# Fitting a minibinder to a DUF1643 protein

The surface this binder covers is formed mainly by two helical stretches of the target, a DUF1643 domain-containing protein from Prochlorococcus. Leucines and a phenylalanine lie there among lysines, acidic residues and amides.

Target sequence: MFSECRSYRWILKRELLSGKKTILFIGLNPSKANTSNNDKTLVRIINFCSRWNYKNIYIINLFGLISKSPDQLSKSNDPIGENNDLITLKSLQFWRENNNCDLWLGWGDKGQLKGRDRKVLKLIKKFSNLKSNENNFSKRILSLGLSKKGNPRHPLYMPNQSFLRKFDL

Starting minibinder, 87 residues: MTEDERVRRLARILDMTDRAVRGGKRKLDEEQIEAGIRLAQRLEEIAPDEDAEDRWIDLMVLLAAVMAGNAETRLSILEDARRVLRQ

Backbone model:
Amino acid sequence: MFSECRSYRWILKRELLSGKKTILFIGLNPSKANTSNNDKTLVRIINFCSRWNYKNIYIINLFGLISKSPDQLSKSNDPIGENNDLITLKSLQFWRENNNCDLWLGWGDKGQLKGRDRKVLKLIKKFSNLKSNENNFSKRILSLGLSKKGNPRHPLYMPNQSFLRKFDL
Amino acid sequence: MTEDERVRRLARILDMTDRAVRGGKRKLDEEQIEAGIRLAQRLEEIAPDEDAEDRWIDLMVLLAAVMAGNAETRLSILEDARRVLRQ
């Protein structure tokens, strides 16, 4: 799903041939992947999710702006985009309501731009603390580990043997 | 936006959510949810105090509760929001 001007991408879906679970990935920003073409990050995500037995992959980002570099995000007047909060809200609600859906955080250190990563983490924490029949959302909040700065590592440069582990909010 | 205008817009979002909960059958359409999100974003911009982020989070969660139709979650969030607004 893209903005009308095609400068923003809100959400991308991929369905694999096999697998049983759903995963919601939150990255930094889209580079240029569209409905039919995959970039290097998307290829890595698909390959990891295939090995981990996921069938449905949903990809959203901290920032909706399509950009090849994080430095271009800092130069934009509106790197988040007008519909990104709506898509984030809908996606997190879907994750909360579906115990077959895991949440995978992987935006790296540049997510700190405008405090966006902190805001989204607090939102996730608040959703996890709401009264629910599910007792432990923390089992479904995952990452590929932390950077030296304590941020969830981006998948692009991770080894093929990487595994999802619990991300403490 | 003035402090009074900020308070009025926040109260409107809370009132929209409260009406949805009390009606049981009331749903906000997508335009109303988007307007609520834009209001939350705008309030954060004009009143960037130490509580601005938590207000944004509470408003986003209130909107999510209205979208989900979960009455128990909505009532809990509305009571929390009313307590915050009275402070």

The binder's helix 2 lies against target D85, L86 and K90, while helix 3 covers target L89, L123, F127 and L130 and nearby lysines. All structures and binding effects here are computational estimates that only experiments could confirm. Each design is compared with its parent, the best design up to that point, and every mutation is in the binder.

## 1. I33T+E53G+D58S

What happens when helix 2 takes a threonine and helix 3 gives up two acidic side chains?

Prediction: Binding is computed to be weaker, and no reliable pose emerges. In the parent, binder E53 forms salt bridges with target R118 and K122, binder D58 pairs with target K126, and binder I33 only grazes target L86. Lost charge pairing or a glycine-loosened helix could be responsible, but the mutations cannot be judged separately. The starting design remains the parent.

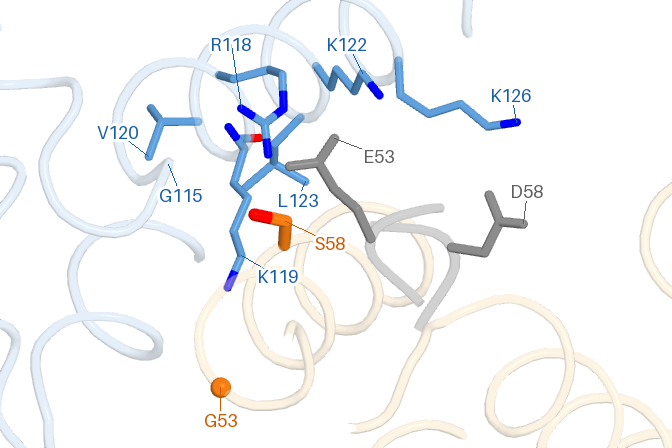
E53G and D58S are overlaid on the parent's pose near target R118, K119, K122 and K126, with old side chains gray, new ones orange and target residues blue. The close-ups each come from a single predicted structure, whose polar contacts are dashed; a bond that most other predictions lack is treated as absent in the text.

## 2. D18E

Does lengthening an acidic side chain in helix 1 by one carbon matter?

Prediction: D18E is computed to be favorable. Neither residue keeps contact with the target. Elsewhere, binder W56 gains packing against target L123, while binder D54 loses its salt bridge to target K122 and binder T73 and I77 leave target L130. These changes do not readily explain the gain, though glutamate's greater preference for helices may contribute. D18E is carried forward.

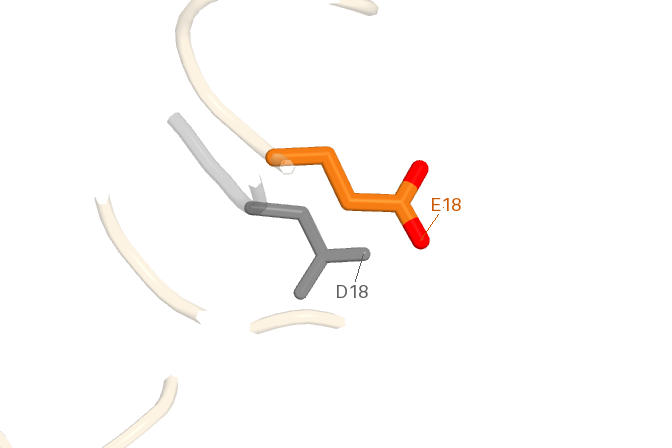
D18E is shown, with no target residue close enough to draw.

## 3. R74I

How does a branched hydrophobic residue fare in place of an arginine in helix 4?

Prediction: R74I brings a predicted loss, and the binder cannot be placed with confidence. Binder R74 has no steady target contact, so the interface offers no direct explanation. The parent stays.

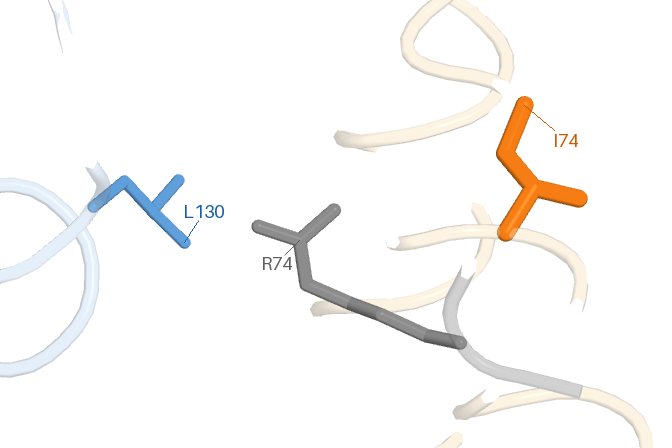
R74I is overlaid on the parent's pose near target L130.

## 4. E30K+I33V

What follows from reversing a charge and trimming an isoleucine in helix 2?

Prediction: The pair is computed to be unfavorable. Binder E30 forms a salt bridge with target K90, whereas K30 sets a positive charge beside that lysine. Binder I33 brushes target L86 and L89, and V33 only L89. Repulsion is a plausible cause, although it is not tested alone. Binder D54 regains its bridge to target K122, but both mutations are dropped.

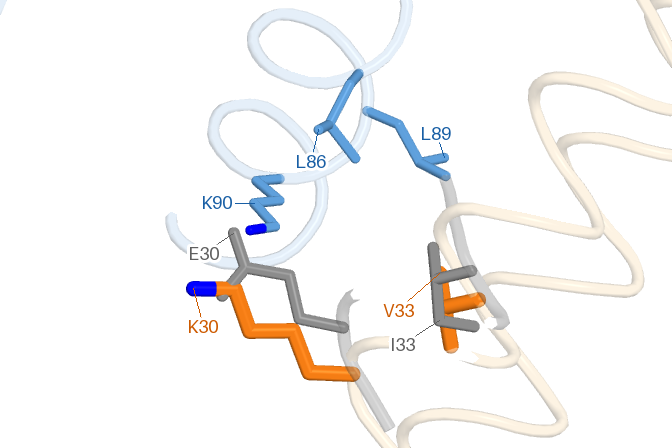
E30K and I33V are shown with target L86, L89 and K90.

## 5. R38Y+V61D

What if helix 2 receives a tyrosine and helix 3 an aspartate?

Prediction: Modelled binding is far weaker, with no dependable pose. In the parent, binder R38 hydrogen-bonds to target N83, and binder V61 nestles against target K126, F127 and L130. Taking a carboxylate out of water and into such largely nonpolar surroundings is costly, so V61D is a natural suspect, though R38Y may share the blame. Neither is kept.

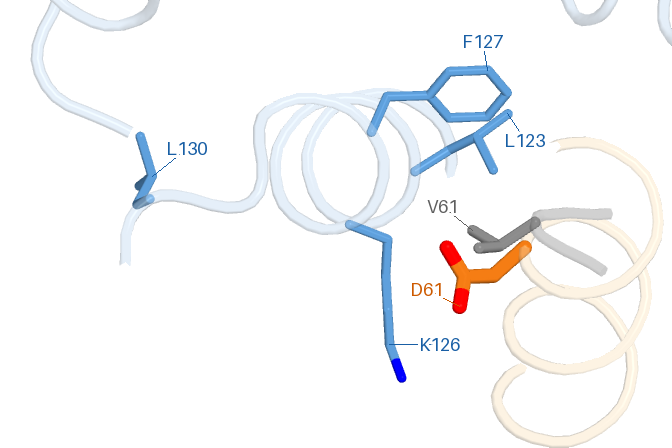
V61D is shown with target L123, K126, F127 and L130.

## 6. E34Q+M60F+A64F

How do two aromatic rings in helix 3 combine with an acid-to-amide swap in helix 2?

Prediction: The result is a predicted loss. Binder A64 touches target L89 and F127; F64 reaches L86, L89, K90 and Q93 but leaves F127. Binder F60 keeps the methionine's contacts with target L89 and L123 but not D85, and binder Q34 loses the glutamate's contact with target L86. Binder I37 also parts from target D85 and L86, and binder E30 from target K90. Perhaps the rings crowd helix 2 away. The parent is retained.

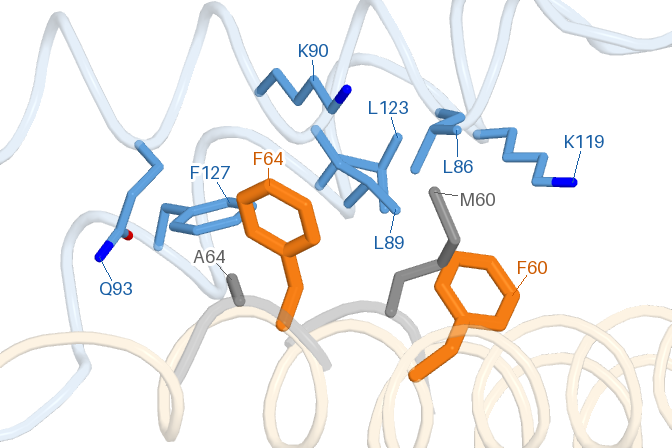
M60F and A64F are shown amid target L86, L89, K90, Q93, L123 and F127.

## 7. I37E+D58L

What comes of adding an acid to helix 2 while removing one from helix 3?

Prediction: The exchange is computed to be strongly unfavorable, leaving the pose uncertain. In the parent, binder I37 rests on target D85, L86 and L89, where glutamate would face a like charge and two leucines. Leucine also cannot reproduce binder D58's salt bridge to target K126. Either mismatch could matter, and both mutations are discarded.

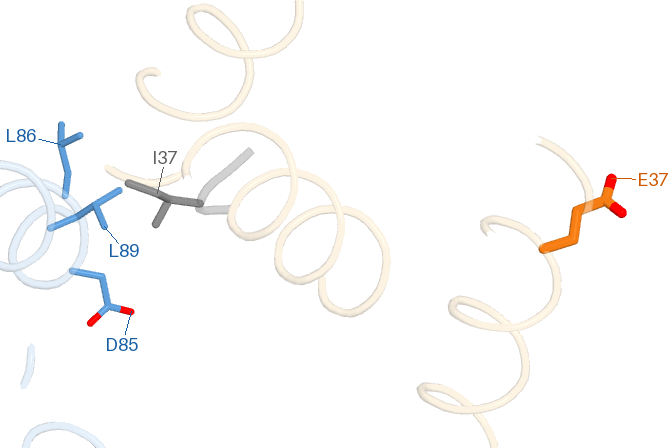
I37E is overlaid on the parent's pose beside target D85, L86 and L89.

## 8. R74M

How does flexible, uncharged methionine compare with the arginine in helix 4?

Prediction: With R74M, computed binding is weaker. Neither residue holds a target contact, and binder M67 merely trades target Q93 for K90. Since isoleucine and methionine both lose here, the arginine may help the binder's own structure or charge balance. R74 stays.

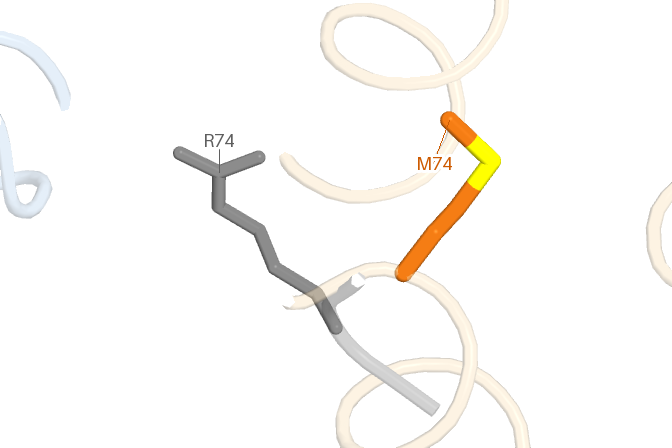
R74M is shown with the parent laid onto the new pose and no target residue near enough to draw.

## 9. E44P

What does proline do in place of a glutamate in helix 2?

Prediction: E44P gives a large predicted gain. Binder E44's salt bridge to target K119 disappears, proline makes no lasting target contact, and the pose shifts. Binder D54 now bridges target K122 and K126, and binder D58 packs against K126. Meanwhile binder E30 loses its bridge to target K90, and binder I37 leaves target D85 and L89. Proline restricts the backbone, so it may reshape helix 2 in a way that seats helix 3 better. This design becomes the parent.

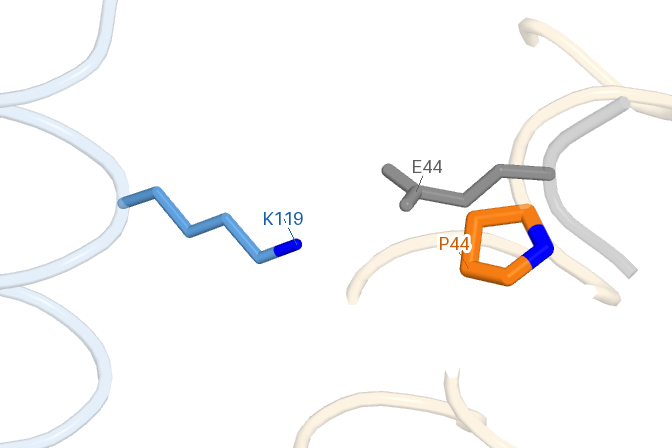
E44P is shown with target K119.

## 10. Q32L

Does replacing a glutamine with leucine in helix 2 make a difference?

Prediction: Computed binding is essentially unchanged. Neither side chain engages the target steadily, although the backbone hydrogen bond between binder A65 and target Q93 is lost. The parent keeps Q32.

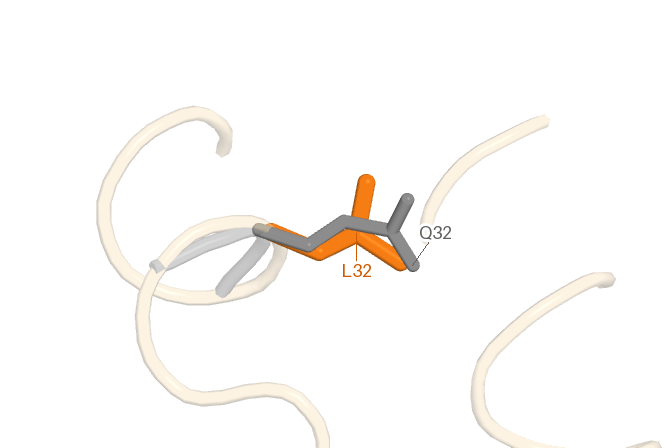
Q32L is shown, with no target residue within drawing range.

## 11. K27V+E53K+A68S

What is the joint effect of valine in helix 2, a charge reversal in helix 3 and serine in the following loop?

Prediction: Modelled binding is stronger. Binder A68 leans on target E97, whereas S68 hydrogen-bonds to target Q93. Binder positions 27 and 53 have no stable target contact before or after; E53's original salt bridges are already gone, which may be why reversal is tolerated. The new hydrogen bond could help, but its effect is not isolated. All three mutations are carried forward.

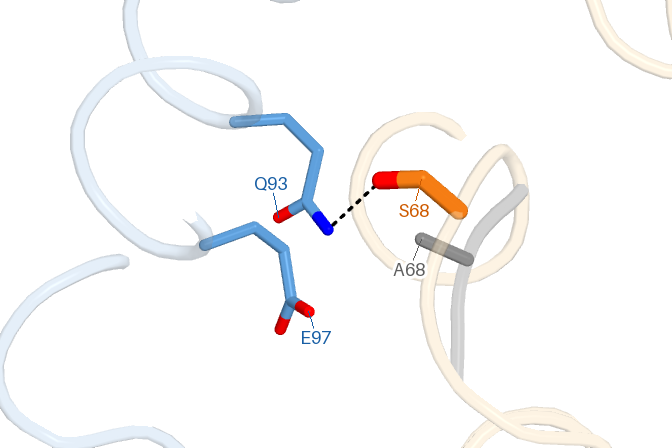
A68S is shown with target Q93 and E97.

## 12. V61M

How does a longer hydrophobic side chain do in place of valine in helix 3?

Prediction: V61M is computed to be unfavorable. Methionine keeps valine's contacts with target K126 and F127 but loses L130, while binder Q41 gains a hydrogen bond to target D85. Together with the design containing V61D, this suggests a site suited to a compact nonpolar residue. V61 stays.

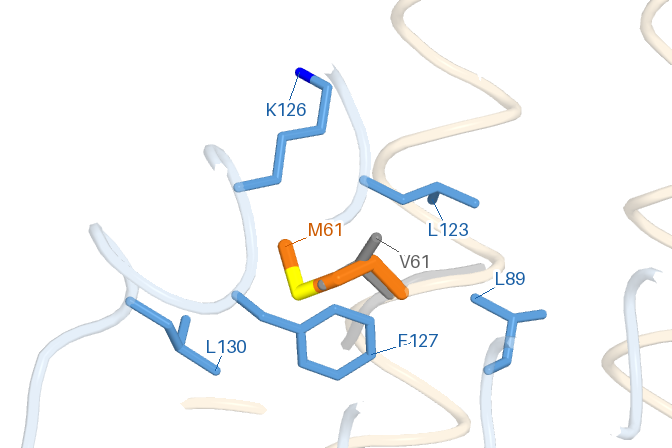
V61M is shown with target L89, L123, K126, F127 and L130.

## 13. Q32L+A71E

What happens when the helix 2 leucine returns alongside a glutamate in helix 4?

Prediction: The pair yields a predicted gain. Neither position has a persistent target contact before or after, so contacts do not explain it. Q32L alone is neutral in an earlier parent, which hints at A71E or the combination. Both join the parent.

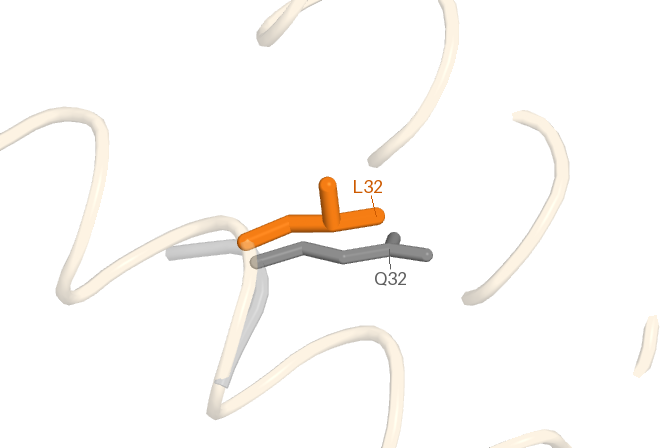
Q32L is shown without target residues, none being close enough to draw.

## 14. A64M

What if an alanine in helix 3 grows into methionine?

Prediction: Binding is expected to be weaker. Binder M64 keeps alanine's contacts with target L89 and F127 and adds K90 and Q93. Other contacts appear, including a salt bridge from binder E50 to target K122, but binder I57 and M67 lose their packing on target K122 and K90, respectively. As with phenylalanine here, extra bulk may disturb the surrounding fit. A64 is retained.

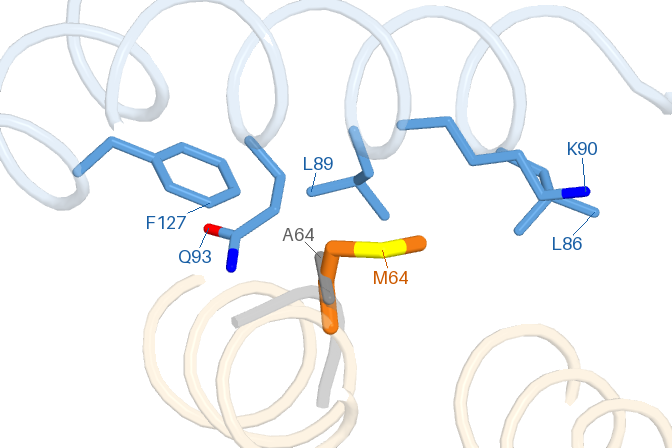
A64M is shown with target L86, L89, K90, Q93 and F127.

## 15. Q41E

What changes when an amide in helix 2 becomes an acid of similar shape?

Prediction: Q41E produces a predicted loss. Binder Q41 hydrogen-bonds to the backbone of target E82. Glutamate lacks the amide's donor group and places negative charge near target D85, which probably accounts for the result. Binder M60 also loses contact with target L89. The parent stands.

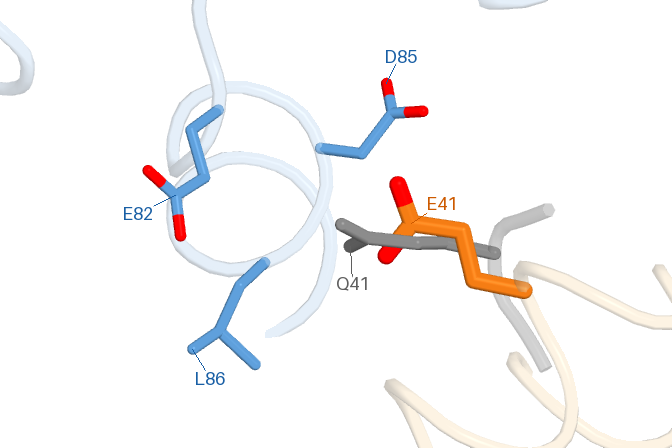
Q41E is shown with target E82, D85 and L86.

## What this target wants

Design 13 is the best overall, carrying D18E+K27V+Q32L+E44P+E53K+A68S+A71E, and its predicted binding is far stronger than the starting design's.

Final sequence: MTEDERVRRLARILDMTERAVRGGKRVLDEELIEAGIRLAQRLPEIAPDEDAKDRWIDLMVLLAAVMSGNEETRLSILEDARRVLRQ

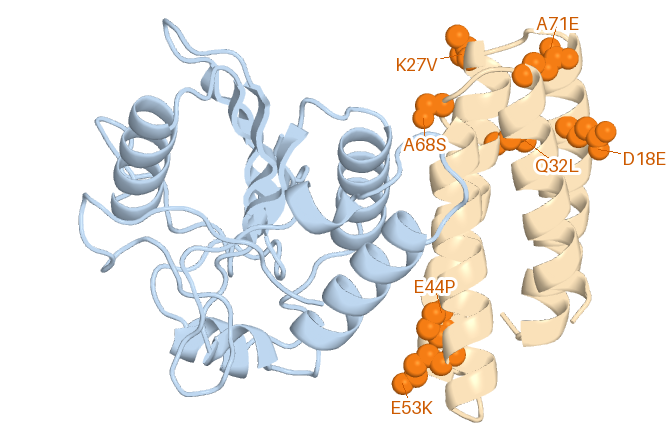
The final complex is shown with the target pale blue, the binder pale orange and side chains that differ from the start as orange spheres.

The predictions favor a nonpolar center, with binder I37, M60, V61 and A64 covering target L86, L89, F127 and L130. Compact side chains are preferred at binder positions 61 and 64. Around this center, binder acids meet target lysines: E30 and E34 pair with K90, and D54 and D58 with the K122 and K126 patch, where binder I57 also packs. Binder R38, Q41 and S68 supply hydrogen bonds to target N83, E82 and Q93, respectively. Proline is favored at binder position 44, apparently through its effect on the pose.

The predictions argue against like charges beside target K90 or D85, acids in the nonpolar center, extra bulk at binder positions 61 and 64, and hydrophobic replacements for binder R74.